Designing a minibinder for a Saprospirales transcription elongation factor

The target, a transcription elongation factor from a Saprospirales bacterium (possibly just one domain of it): MKRNPKKEIFDACVKRQEELIDNFTNEIETVEKEMNDRDNMPSQTDHNPAAEQLAMYNELKKELEFLKYEMRVLEELDIEKEYTEVAPGAVVVTDKRTFFVCVSIEEVGISGDKKVFGLSTEAPIYASMKGKKKGEDFQFRSYHYKVLDVY

The starting binder, a miniprotein of 64 residues: VSRRAMELLIRAFIRGAQFYRGLDLEEVRRLLIEFVRRVFGPGEPERIVSLREEDGEIVFEVRD

Folding the sequences together gives this model.
Amino acid sequence: MKRNPKKEIFDACVKRQEELIDNFTNEIETVEKEMNDRDNMPSQTDHNPAAEQLAMYNELKKELEFLKYEMRVLEELDIEKEYTEVAPGAVVVTDKRTFFVCVSIEEVGISGDKKVFGLSTEAPIYASMKGKKKGEDFQFRSYHYKVLDVY
Amino acid sequence: VSRRAMELLIRAFIRGAQFYRGLDLEEVRRLLIEFVRRVFGPGEPERIVSLREEDGEIVFEVRD
Repeated sequence: MKRNPKKEIFDACVKRQEELIDNFTNEIETVEKEMNDRDNMPSQTDHNPAAEQLAMYNELKKELEFLKYEMRVLEELDIEKEYTEVAPGAVVVTDKRTFFVCVSIEEVGISGDKKVFGLSTEAPIYASMKGKKKGEDFQFRSYHYKVLDVY
Repeated sequence: VSRRAMELLIRAFIRGAQFYRGLDLEEVRRLLIEFVRRVFGPGEPERIVSLREEDGEIVFEVRD
């Protein structure tokens, strides 16, 4: 019934994504310092050799690159556009979860003690909801969803 | 190995598996074992990470 403004939802998603980018950036810097201090404790028993540390560093860098790509996808959305059917940039209120179709974002809190999830168009569940309108339903795996609102 | 780095990477893995690939708990558990071994080295991943389903969402805890 009462809609949260799409800008509020968008801003919450951007903030969550910025925090995640910051977390990965800081951790990469920490690992870089540890790699530069490589002979810090040569006699220790270590089950994390240089190859494992390098693998972890590379995975962190890969994920940071992807998070930055996702931020660009967010920034390119037209949040002023209203939708009557599920499409990129729409907010989809269901009887289970509320989705914002943008990129994959873990649960974020919004005003009114409500929660929203970012949903990528690459997600398999998106194929089940694409084009649906208020009052329609869809099924994904064993779960049945009723679309209560789209905007 | 940094505990914080491990937690960040495991969270990113689970996010991708759950929300981009739509995998269920058992599928995520199986693939997470491989990921942990590849990135963090040999060992018993189930002693490092536990998974459960909570309100239809997969959550994890990093053990000791």

The site is largely helical and acidic. The target's E27, E59, E63 and E70 lie among its hydrophobic F24, M56, L60 and F66, and its loops add S104, E106 and S120 through A123. The binder lays its first helix across this surface, while its second helix meets target M56 and E59 and its second strand reaches target R97.

Every structure here, and every gain, loss or lack of effect, is a computational estimate rather than a measurement. Each candidate makes one or more changes to the best binder so far, called the template, and is compared with it.

1. R4->M, L8->K and R11->E, all in the first helix, give a far poorer predicted binder. No reliable pose emerges, so only the old contacts can guide us. Binder R4 hydrogen-bonds to target N23, L8 rests against target N23, F24 and E27, and R11 forms a salt bridge with target E106. Charging a hydrophobic contact and reversing a paired charge could both be costly.

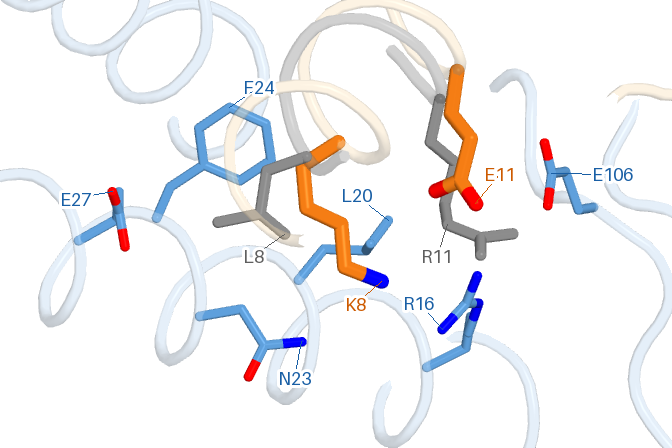
L8->K and R11->E near target N23, F24, E27 and E106, with old side chains in gray, new ones in orange and target residues in blue. These views use one predicted model apiece and draw its polar contacts as dashes; the discussion ignores those that don't recur across predictions.

2. S2->Y with A5->L is expected to hurt greatly. Again the binder cannot be placed with confidence. In the template, S2, just before the first helix, hydrogen-bonds to target E27, and A5 fits against target E27 and M56. Two bulkier side chains may crowd this end of the interface.

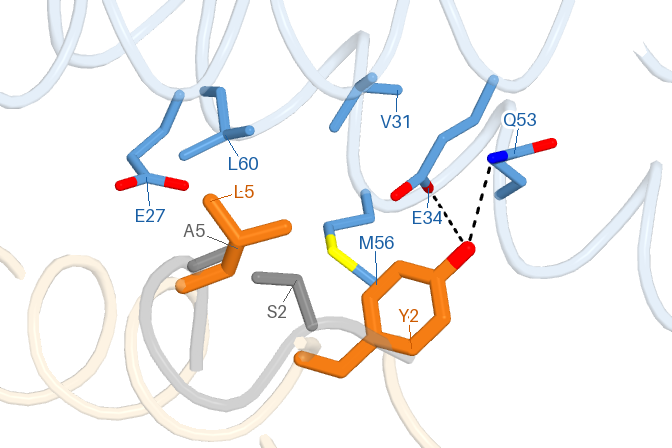
A5->L and S2->Y beside target E27, V31, M56 and L60.

3. For A5->S alone, the predicted effect is neutral, and the template stays. Serine keeps alanine's packing against target E27 and M56 and adds side-chain and backbone hydrogen bonds to E27. A small polar residue seems to fit, though its new bonds may only repay the cost of shedding water.

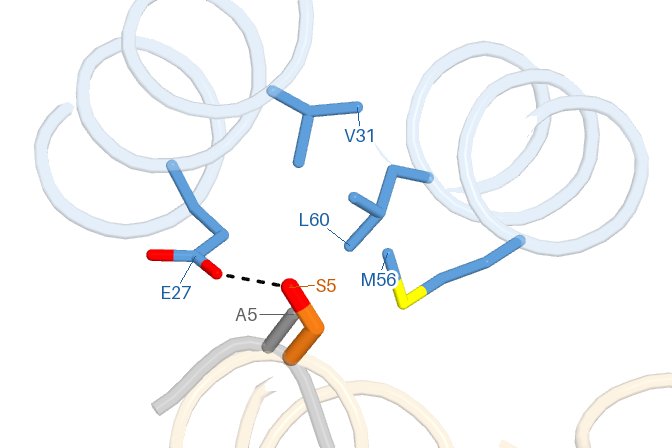
A5->S among target E27, V31, M56 and L60.

4. G16->R with P42->V is expected to help, and both changes enter the template. G16, in the first helix, has no lasting contact, whereas arginine forms a salt bridge with target E63 and lies against target F66. Loop residue 42 gives up a faint contact with target E52, and binder D55 gains a backbone hydrogen bond to target R97. Arginine suits an acid beside an aromatic ring, but its share of the gain is not isolated.

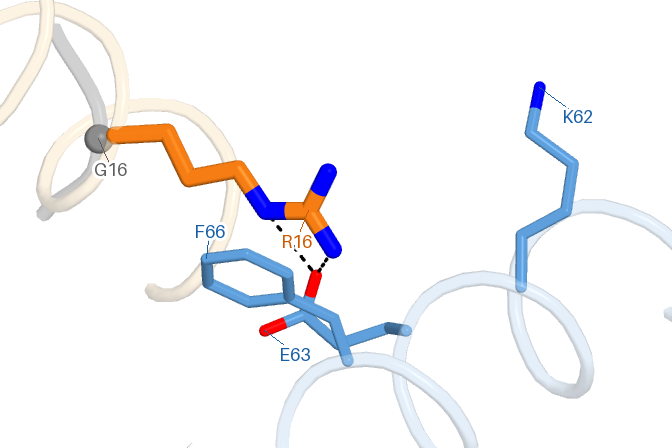
G16->R near target K62, E63 and F66.

5. D64->N leaves predicted binding about the same and is not kept. The binder's last residue makes no regular contact with the target in either form, which probably explains why its charge matters little.

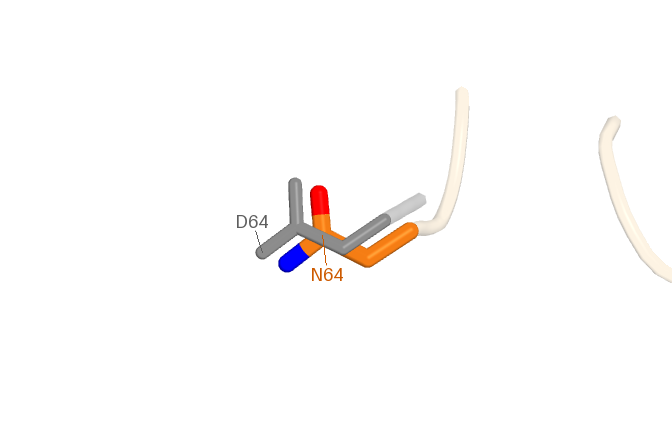
D64->N, with no target residue near enough to be drawn.

6. With A5->L, Y20->R and F35->L, the candidate is expected to be a much weaker binder. Y20, in the first helix, packs against target F66, S104, S120 and E122 and hydrogen-bonds to target E70 and the S104 backbone; arginine retains only the F66 contact. In the second helix, L35 lacks phenylalanine's contact with target E59. L5 reaches target L60, but binder S2 loses its bond to target E27. The lost tyrosine network is a plausible cause among several.

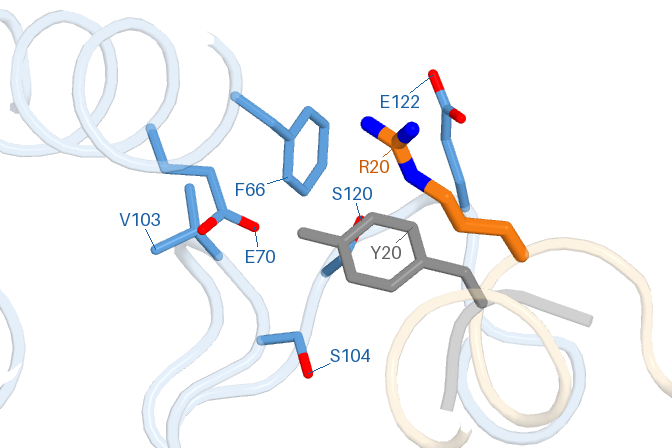
Y20->R amid target F66, E70, S104, S120 and E122.

7. The predicted effect of A5->Y with F35->Y is negative. Both tyrosines add contacts: Y5 extends to target V31, and Y35 hydrogen-bonds to target E59. Yet binder S2 loses its hydrogen bond to target E27, and binder G22 its backbone bond to target R141. Bulk at position 5 may shift the helix, so that local gains cost contacts elsewhere.

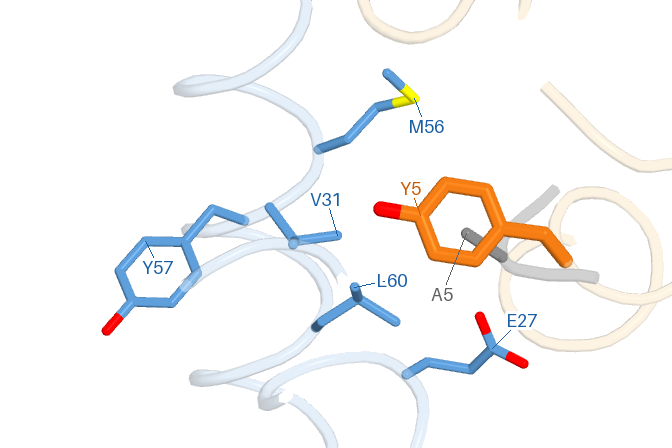
A5->Y near target E27, V31, M56 and L60.

8. R15->K, V39->A and E57->R make a poorer predicted binder. R15, in the first helix, bridges both target E63 and E70. Lysine keeps E70 and the contacts with target S104 but misses E63, perhaps because it lacks arginine's broad, forked tip. In the second helix, A39 gives up valine's packing on target M56 and E59. In the second strand, R57 brings a like charge close to target R97. Any of these could contribute.

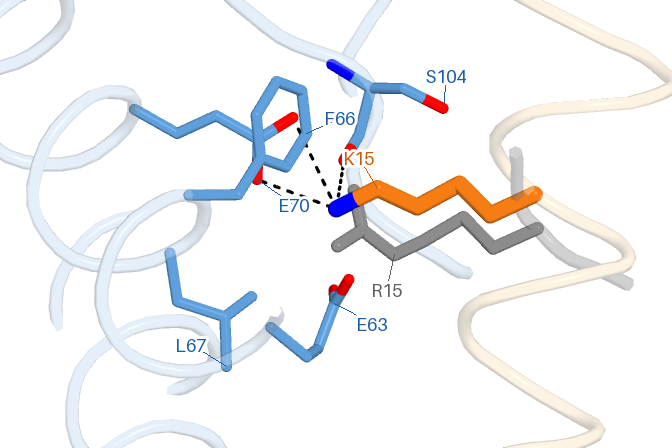
R15->K facing target E63, E70 and S104.

9. R21->L, L25->A and V42->P together are expected to hurt. Binder position 21 only grazes target P124 either way, position 25 makes no sustained contact, and the restored proline just brushes target E52. Binder D55 loses its backbone bond to target R97, while binder R15 gains packing on target E106. These contacts do not clearly explain the decline.

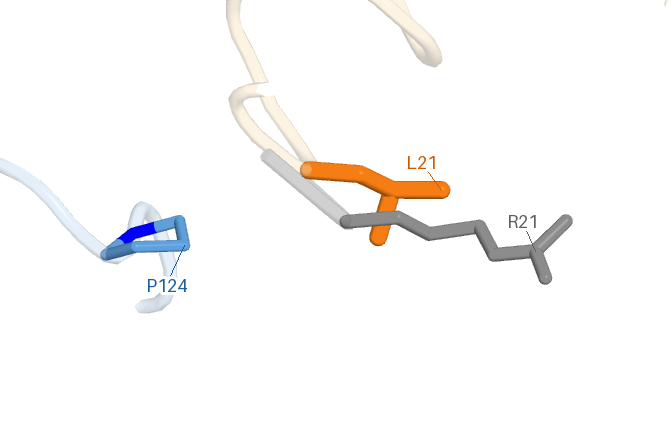
R21->L next to target P124.

10. A12->Y with L23->D has a strongly negative predicted effect. A12, midway along the first helix, sits against target E63. Tyrosine also reaches target L20, F66 and L67 and hydrogen-bonds to target E70, while loop residue D23 gains a backbone bond to target R141. The added contacts do not account for the result, though the large ring may fit awkwardly where alanine sat.

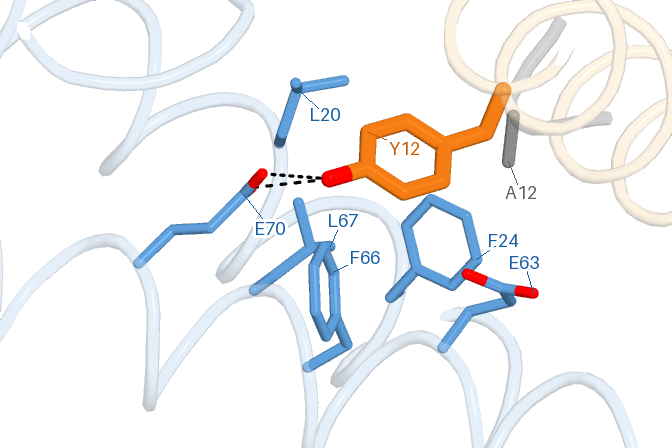
A12->Y among target L20, E63, F66, L67 and E70.

11. The candidate with L8->S and F19->L is expected to be a weaker binder. Serine hydrogen-bonds to target N23 and still touches target F24, but loses leucine's packing on N23 and E27. L19, in the first helix, settles against target S104, which phenylalanine only skims in this template. Binder S2, R11 and D55 lose their bonds to target E27, E106 and R97, respectively. A smaller residue 8 may seat the helix less securely.

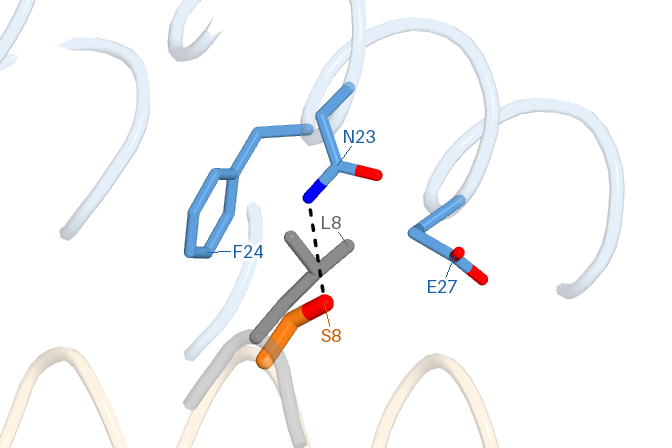
L8->S beside target N23, F24 and E27.

12. F19->G alone yields a better predicted binder, which becomes the template. Phenylalanine makes only glancing contact with target S104, A123 and P124, and glycine with target S104, S120 and A123. No new bond explains the gain. Removing the ring may let the binder settle more easily against these target loops.

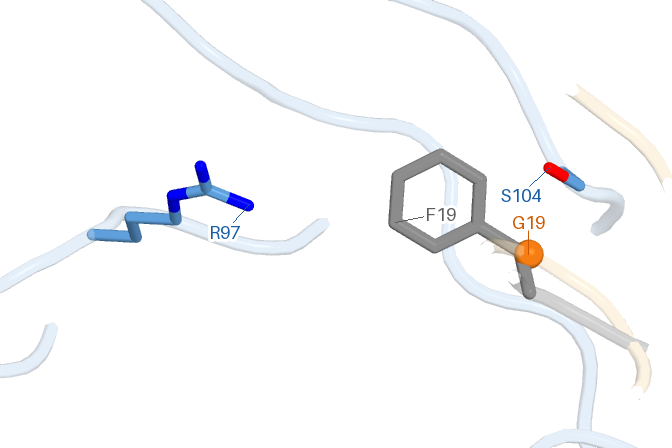
F19->G near target R97 and S104.

13. R15->T is expected to hurt. Threonine touches target S104 and hydrogen-bonds to target E106, but the salt bridges to target E63 and E70 and the bond to the S104 backbone disappear. This single change isolates the value of the arginine, most likely its reach and charge.

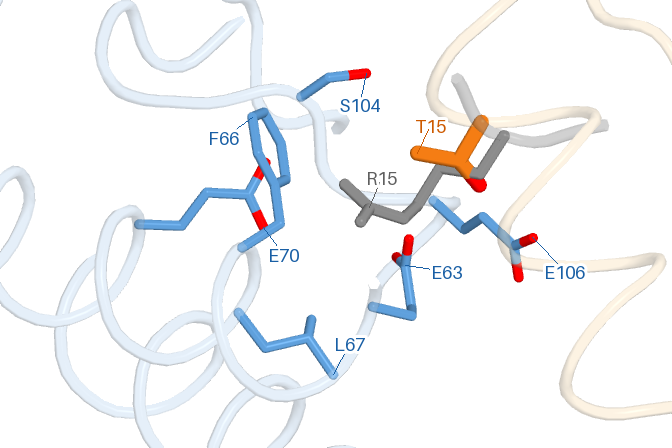
R15->T with target E63, E70, S104 and E106.

14. For G19->Y, the predicted effect is negative. Like the earlier phenylalanine, tyrosine merely brushes the target loops, here at S104, E122, A123 and P124. Both aromatic residues trail glycine, which suggests that a ring here adds bulk without finding useful packing.

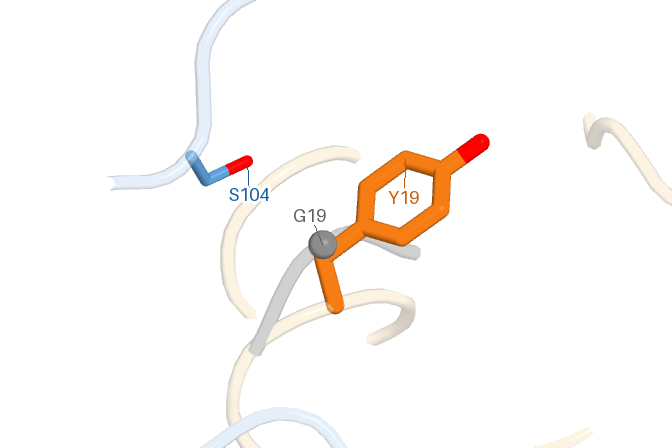
G19->Y near target S104.

15. Combining G19->Y with R21->G gives a much poorer predicted binder. Y19 now packs against target A123 and forms a backbone-to-backbone hydrogen bond with it, while G21 loses arginine's light touch on target P124. Binder Y20 loses its packing on target S104 and S120 and its bond to the S104 backbone. The second change apparently deepens the loss, perhaps by loosening the helix end that positions Y20.

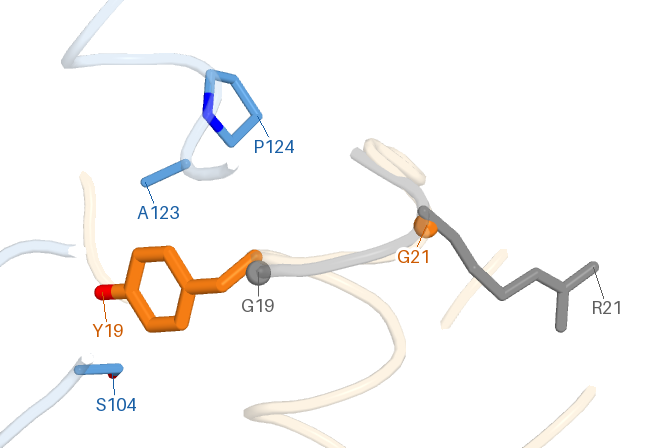
G19->Y and R21->G near target S104, A123 and P124, with the old binder laid onto the new pose.

16. With L8->Y, R15->Q and F40->G, we expect a weaker binder. Y8 keeps leucine's partners, target N23, F24 and E27. Q15 contacts target S104 and E106 but, being neutral, forms neither of arginine's salt bridges. G40, in the second helix, gives up phenylalanine's packing on target M56. The loss at position 15 echoes the threonine result, although the other changes may contribute.

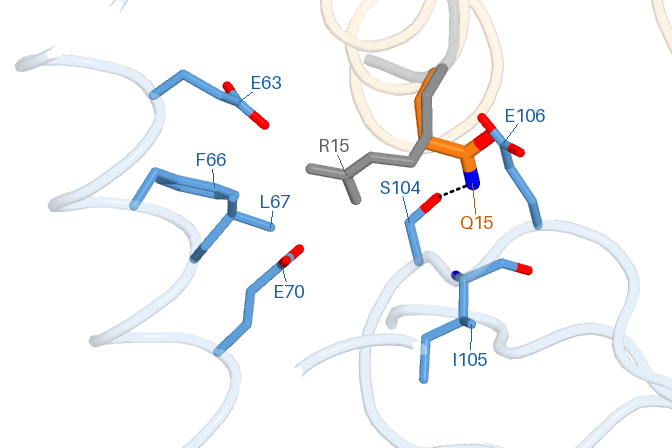
R15->Q among target E63, E70, S104 and E106.

17. R15->Y, F40->Y and E57->D are expected to hurt severely. Y15 only packs against target E106, leaving none of arginine's polar bonds. The other changes look milder: Y40 still meets target M56, and D57 keeps the salt bridge to target R97 while losing contact with target F117. Position 15 is the leading suspect, though it is not tested alone here.

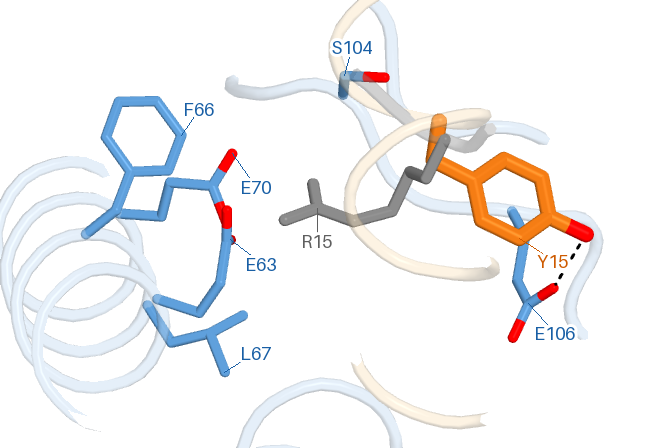
R15->Y near target E63, E70, S104 and E106.

18. The predicted effect of S2->N, M6->L and V49->I is positive, and all three join the template. Asparagine preserves serine's hydrogen bond to target E27 and adds packing on target M56. Position 6 in the first helix and position 49 in the first strand have no persistent target contact before or after. N2 offers the visible explanation, but the other two could help by steadying the binder's fold.

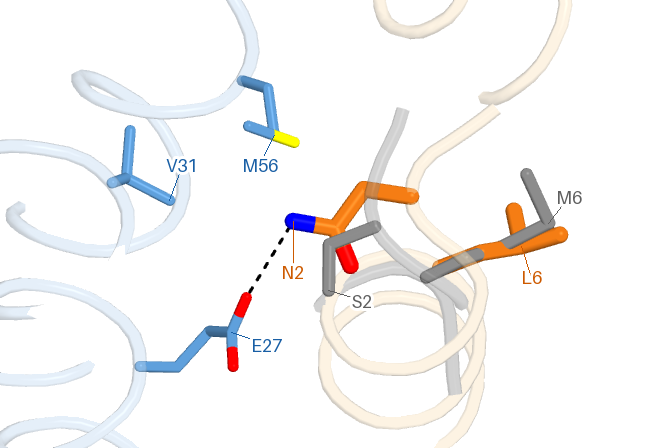
S2->N and M6->L, shown with target E27, V31 and M56.

19. Y20->V with G41->K produces a poorer predicted binder. Valine is short and has no hydroxyl: it loses the hydrogen bonds to target E70 and the S104 backbone, and tyrosine's broad packing shrinks to passing contacts. Loop residue K41 packs against target E52, and binder R16 gains a salt bridge to target E70, but these evidently do not compensate.

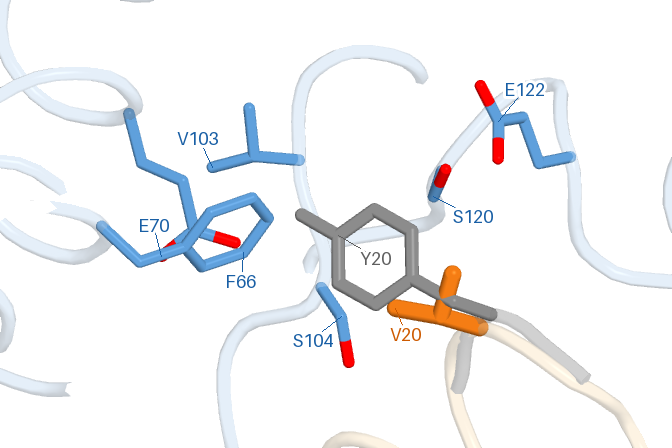
Y20->V amid target F66, E70, S104, S120 and E122.

The best design is candidate 18, which carries S2->N, M6->L, G16->R, F19->G, P42->V and V49->I. It has a confidently modelled interface and is a far better predicted binder than the starting design.

Its sequence: VNRRALELLIRAFIRRAQGYRGLDLEEVRRLLIEFVRRVFGVGEPERIISLREEDGEIVFEVRD

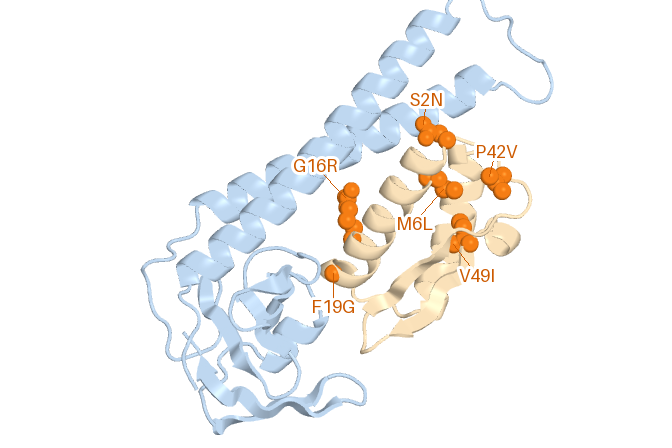
The whole final complex, with the target in pale blue, the binder in pale orange and side chains that differ from the start as orange spheres.

For this target, the predictions favor a first helix that presents arginines to the acidic surface. Binder R15 has the clearest support, spanning target E63 and E70 and bonding to the S104 backbone. Binder R16 adds a bridge to target E63, and R11 pairs with target E106. Tyrosine at binder position 20 supplies both a ring for packing and a hydroxyl for hydrogen bonding, and both candidates that replace it fare worse, though each has other changes.

Along the rest of that helix, the predictions favor alanine or serine at 5, alanine at 12, leucine at 8 against target F24, and glycine at 19. Just before it, a compact polar residue at 2 can bond to target E27. The best design also keeps hydrophobic F35, V39 and F40 against target M56 and E59, R38 paired with target E59, and an acid at 57 facing target R97.

The modelled outcomes argue against replacing R15 or Y20 and against an aromatic ring at 19. More tentatively, since these changes come in groups, they discourage bulk at 2, 5 and 12, a charge at 8, and charge reversal at 11 or 57. A new contact is of doubtful value when it displaces the ones that already hold the helix in place.